# Sequence changes in a minibinder against a Kutzneria ferric siderophore reductase domain protein

The target was a ferric siderophore reductase C-terminal domain-containing protein from Kutzneria, possibly a single domain of it. Its site combined helices, strands and loops.

Target sequence: MADRIVTADALTDPGVVAELVALSGRQWATADRRVAGTLWWYTTSSILLTPFLTRLAEVDLAPDPELSGVRLHINPEGRLLNAQPTRLLSTVDELPGRLRAALDAVLPVLAEASGTRVRPLWAITADSLANVLLRAWRGLGDPDRGAAQATELAAAIGAPMPVPRFVEVAVRAGSPPVRLVRRVSCCLIYQAGFAKCASCPHQEPFERLDRMAEAARLL

Starting 91-residue minibinder: NKQANLLAGFQLNMVLRQFAPPGDTDTSPKIPEEAYDVVLLMVKMMTKALEEKGIDPELLRKLEDMQREMERRGDNMTVQEIYELIEKVEQ

Initially, binder helix 1 ran from target W28 and Y42 to R135, R138 and L180, while helix 2 lay against target V171, R172, V178, A215 and L219. Each variant was made from, and compared with, the best design so far (the incumbent), and only superior variants were carried forward. All structures and effects on binding were a prediction model's presumably reasonable guesses, not measurements.

## A4L+L7P+R17G

A4L+L7P+R17G was inferior to the starting design by the score. In a different pose, binder L4 reached target T38 and L188, but P7 lost the packing on target I189 and F194, and G17 lost the hydrogen bonds to target T43 and S46. Proline and glycine both disfavor helices, so either may have disturbed helix 1.

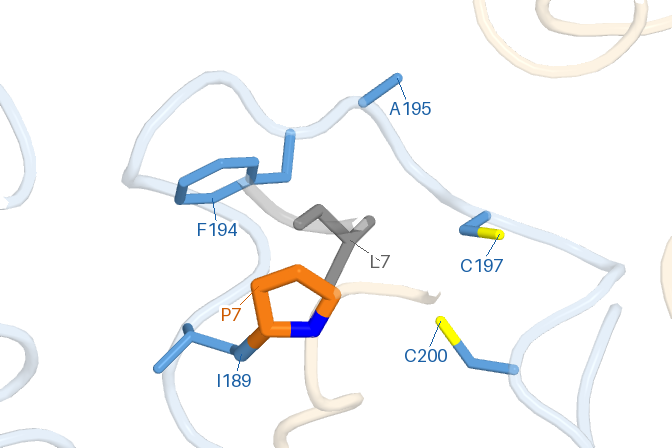
L7P near target I189, F194 and C197, with the old side chain gray, the new one orange and target residues blue. Each close-up shows one of several predicted models, with close polar atoms joined by dashes; some don't hold up in repeat predictions, and the text doesn't count them.

## R17S

R17S gave higher predicted affinity and became the incumbent. In helix 1, arginine had hydrogen-bonded to target S46 and the T43 backbone. Serine bonded to target N131 instead, keeping its backbone bond to target R135. Helix 2 also gained packing, with binder E33 on target R172 and binder L41 and M45 on target M212. A short polar side chain may have let the binder seat more comfortably.

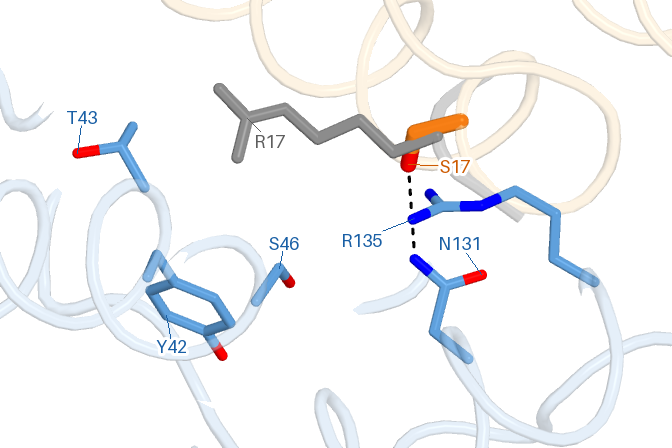
R17S with target T43, S46, N131 and R135.

## Q11W+F19E+A20T

Predicted affinity was far lower for Q11W+F19E+A20T, and the binder could not be placed reliably. Previously, binder Q11 had contacted target C197, F19 had rested on target R138, V178 and L180, and A20 had grazed target R135. Putting a charge against the valine and leucine was plausibly costly, although these helix 1 changes were not separated.

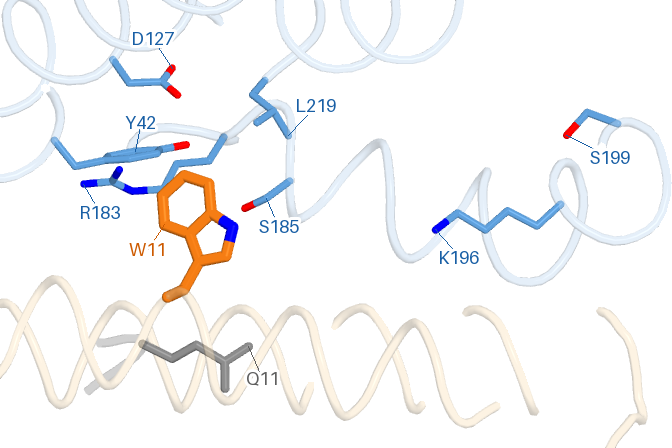
Q11W with target Y42, R183, K196 and S199.

## D75E

D75E left predicted affinity essentially unchanged and was not retained. The binder's loop aspartate had no lasting target contact, whereas the longer glutamate formed a salt bridge with target R172. Exposed ion pairs often contribute little, because water competes for both charges.

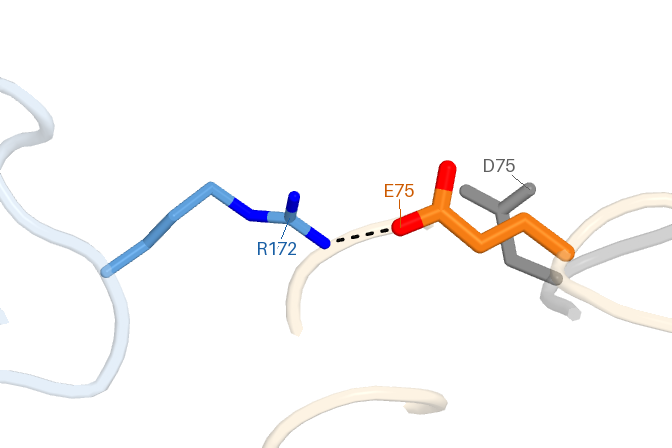
D75E beside target R172.

## E34M

By the score, E34M was inferior. Both side chains at this helix 2 position lay against target V178, but the pose shifted and binder V38 gained contact with target V171. Removing a negative charge near target R138 may have outweighed the added packing.

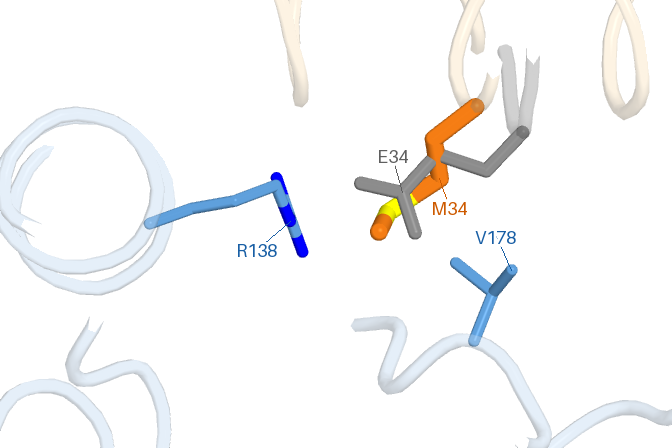
E34M with target R138 and V178.

## P32N+M45E

P32N+M45E was level with the incumbent by the score. Binder position 32, early in helix 2, had no stable target contact before or after. Binder E45 gave up methionine's packing on target M212, while a shifted pose brought binder M42 onto target A216, perhaps in compensation.

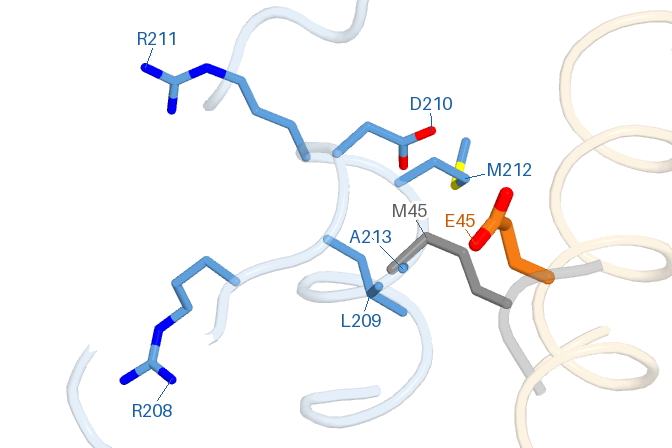
M45E near target R208, L209 and M212.

## L6H

With L6H, predicted affinity was lower. Histidine, like leucine, sat against target W28 from the start of helix 1, so the contacts did not explain the decline. The more polar side chain may have been a poorer partner for the indole ring.

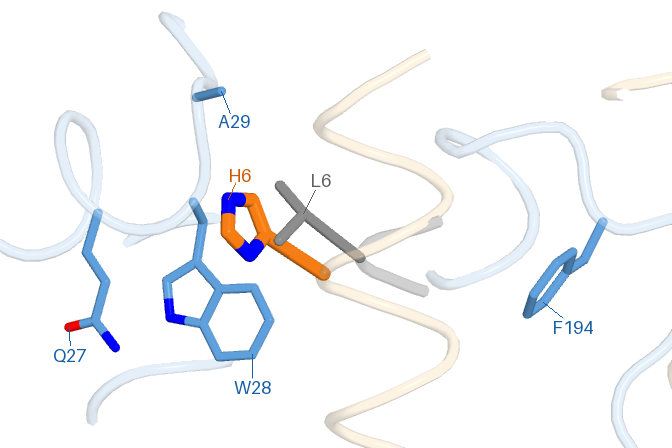
L6H with target Q27, W28, A29 and F194.

## L6M

L6M made no appreciable difference to predicted affinity. Methionine preserved the contact with target W28, and binder M45 gained one with target R208. Taken with the histidine variant, this suggested that nonpolar character mattered more here than leucine's particular shape.

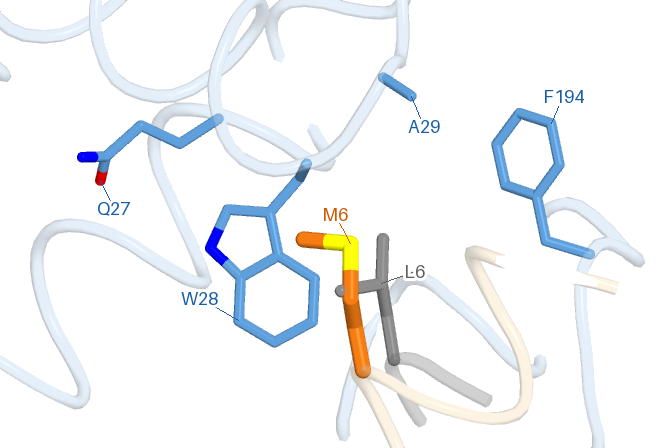
L6M with target Q27, W28, A29 and F194.

## V15L+P21A

V15L+P21A was superior by the score, and both changes joined R17S in the incumbent. In helix 1, binder V15 had made no consistent contact, whereas leucine reached target L180. In the following loop, alanine only brushed target R135, against which proline had packed, and the pose shifted. Added hydrophobic packing or a more flexible loop could each have contributed.

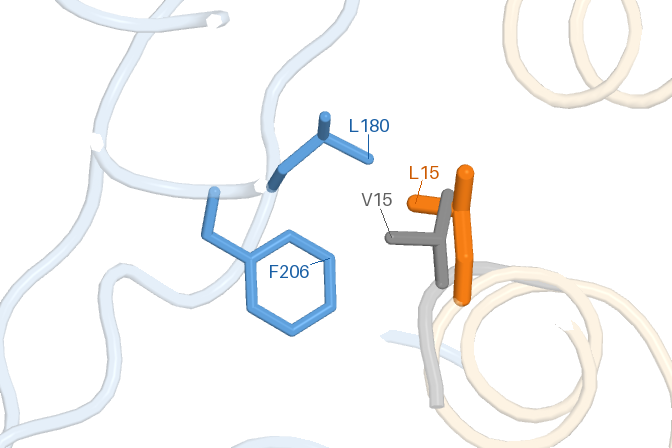
V15L with target L180 and F206.

## M45E

M45E alone gave about the same predicted affinity as the new incumbent. The pose shifted, and glutamate took over methionine's contact with target M212, presumably through its methylene groups. This position did not appear to require a hydrophobic residue.

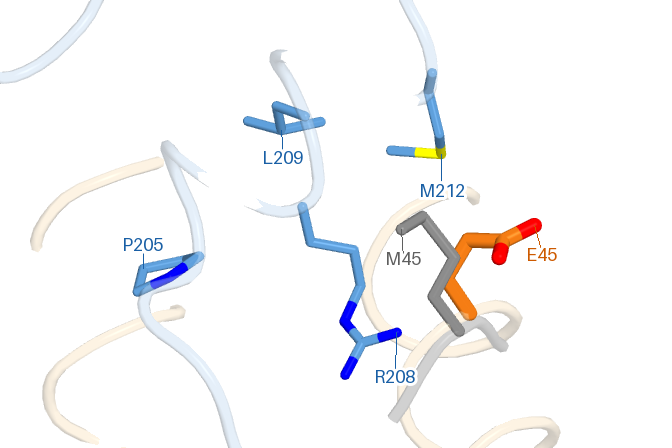
M45E with target P205, R208, L209 and M212.

## F19Q

The single change F19Q was far inferior by the score, and no dependable pose emerged. Phenylalanine had covered target V178 and L180 alongside R138. Glutamine is smaller and polar, and probably could not replace that broad nonpolar surface. This variant isolated binder F19 as a likely anchor.

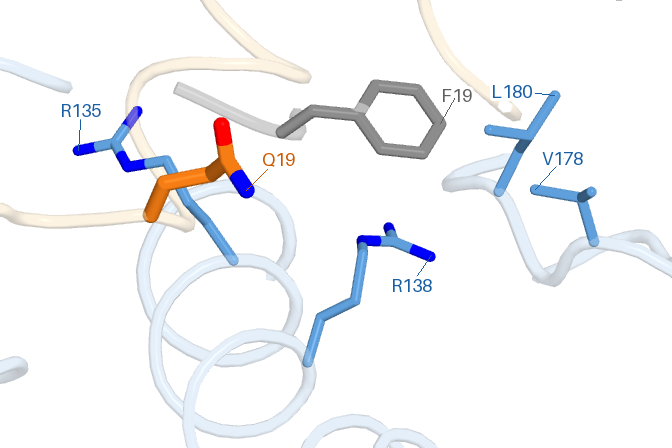
F19Q laid onto the earlier design's pose, with target R135, R138, V178 and L180.

## L41V+M42G

L41V+M42G was comparable to the incumbent by the score. As the pose shifted, binder position 41 moved from target M212 to A215, A216 and L219, and G42 lost methionine's marginal contact with target P205 and L209. Binder S17 gained a backbone hydrogen bond to target N131 and binder L59 met target F194, but binder L15 left target L180. Gains and losses apparently balanced.

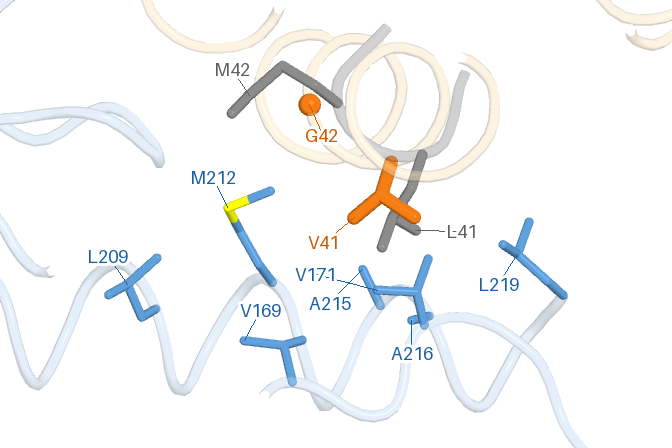
L41V+M42G with target L209, M212, A215, A216 and L219.

## L6K+S17R+L41Y

L6K+S17R+L41Y had lower predicted affinity. Binder K6 stayed on target W28, R17 traded the bond to target N131 for one to the T43 backbone, and Y41 moved from target M212 to V169 and V171. The shifted pose added packing elsewhere, but binder M14 left target Y42 and binder Q18 lost its backbone bond to target N131. Reversing the favorable R17S was a plausible cause, though the other changes may have shared the cost.

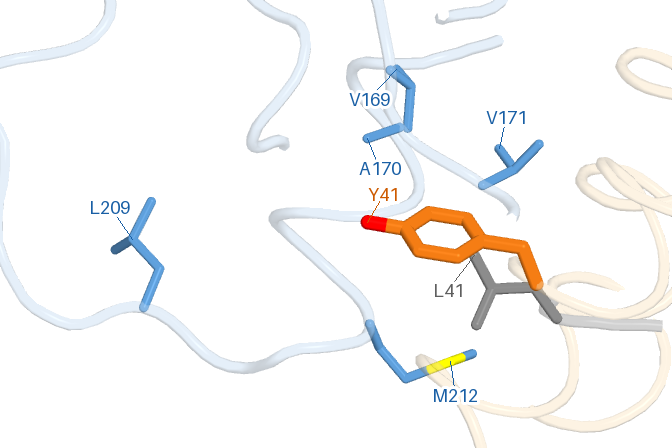
L41Y with target V169, V171, L209 and M212.

## D37Y+M45E

Predicted affinity held roughly steady with D37Y+M45E. Tyrosine kept the contact with target V171 and replaced the salt bridge to target R172 with packing. In a shifted pose, binder E45 only skimmed target M212, and binder V38 reached target V171. An aromatic ring against arginine may have substituted for the ion pair.

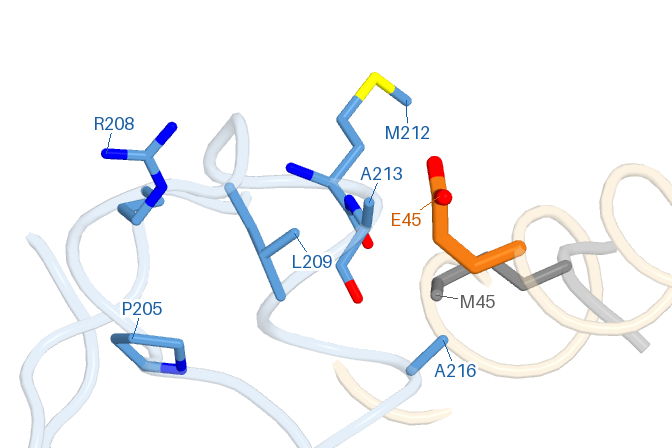
M45E near target R208, L209, M212 and A216.

## E33Q+D37E+A49S

By the score, E33Q+D37E+A49S was on a par with the incumbent. Binder Q33 lost glutamate's packing and salt bridge with target R172, while E37 preserved aspartate's contacts with target V171 and R172. Binder position 49 remained without a stable partner, and binder Q3 gained target F194. The charge at position 33 seemed dispensable in this setting.

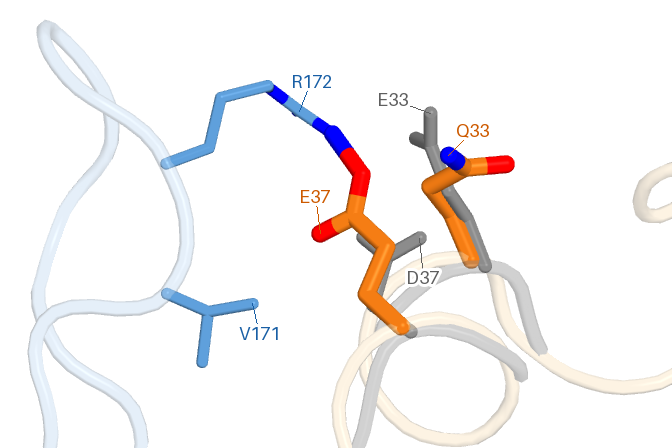
E33Q+D37E with target V171 and R172.

## E64Q

E64Q was neutral for predicted affinity. Neither side chain at this helix 3 position engaged the target. Binder L50 and L59 gained packing on target F194, without evident benefit.

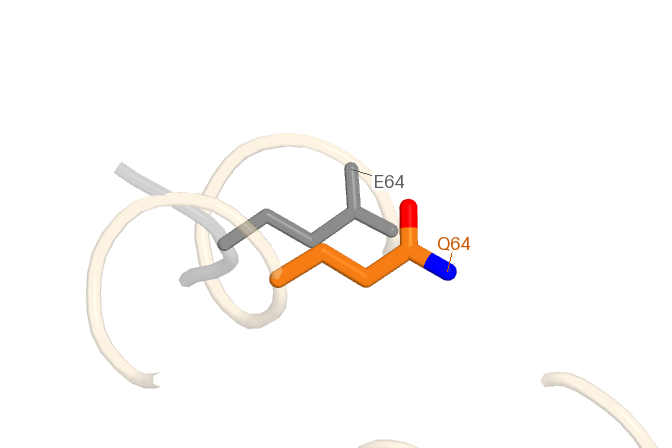
E64Q, with no target residue close enough to be drawn.

## F19R+M42V+K53I

For F19R+M42V+K53I, predicted affinity was much lower, and the binder's placement became uncertain. Binder M42 had only grazed target P205 and L209, and K53 had lacked a stable contact. Given F19Q, loss of the phenylalanine was the likeliest cause, possibly compounded by a positive charge near target R138.

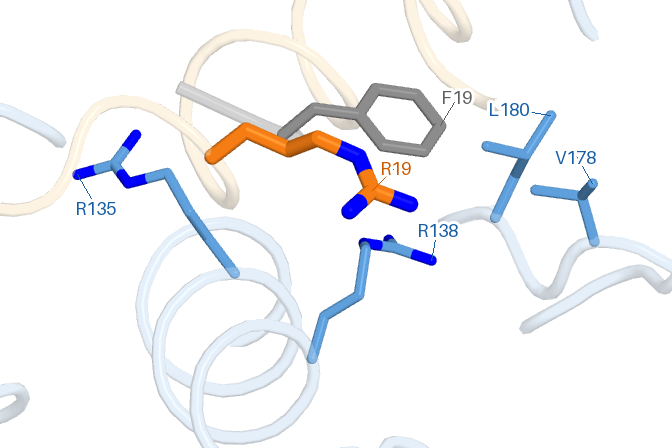
F19R laid onto the earlier design's pose, with target R135, R138, V178 and L180.

## L6A+P32N+D75E

L6A+P32N+D75E proved superior by the score and was retained. Binder A6 still touched target W28, N32 had no stable contact, and E75 formed a salt bridge with target R172. Binder I31 gained packing on target R138, and a backbone bond to target N131 passed from binder Q18 to M14. D75E alone and P32N with M45E had been neutral on an earlier incumbent, which pointed to L6A or the combination without distinguishing them.

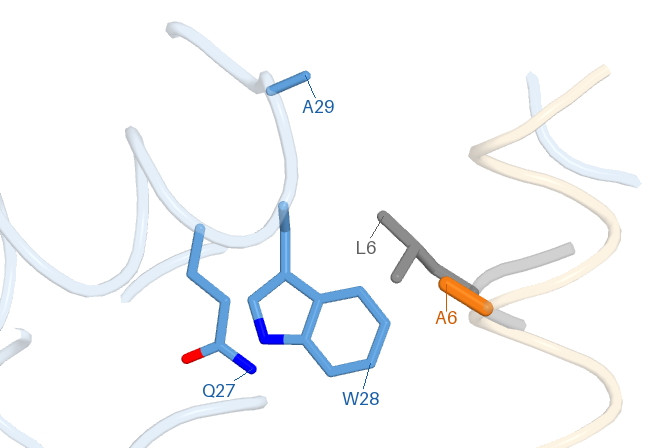
L6A with target Q27, W28 and A29.

## L6A+V15L+R17S+P21A+P32N+D75E

The best design overall carried these six changes. It was far superior to the starting design by the score, and its interface was predicted with confidence.

Final sequence: NKQANALAGFQLNMLLSQFAAPGDTDTSPKINEEAYDVVLLMVKMMTKALEEKGIDPELLRKLEDMQREMERRGENMTVQEIYELIEKVEQ

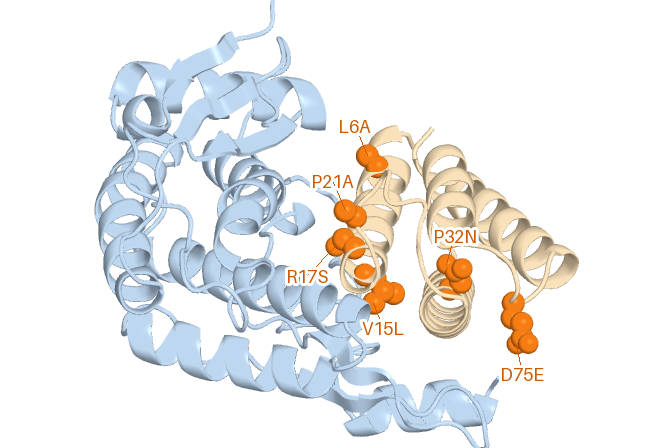
The whole final complex, with the target pale blue, the binder pale orange and side chains differing from the start as orange spheres.

The predictions favored an interface built on binder helix 1. The clearest preference was for phenylalanine at position 19, against target R138, V178 and L180. Position 17 did better with serine, bonded to target N131, than with arginine. Leucine at 15, reaching target L180, and alanine at 6, on target W28, each belonged to a favorable combination. Binder F10 and M14 packed around target Y42, and binder Q18 bonded to target R138 and V181, although these positions were never varied.

Helix 2 was more tolerant. Glutamate was favored over methionine at binder position 34, which ultimately paired with target R138. Binder E33 and D37, with loop residue E75, surrounded target R172, but no individual salt bridge there appeared decisive. Binder positions 41 and 45 accepted valine and glutamate, respectively.

The predictions argued against histidine at binder position 6 and, less directly, against proline or glycine substitutions within helix 1. Above all, they disfavored replacing binder F19 with a polar or charged residue.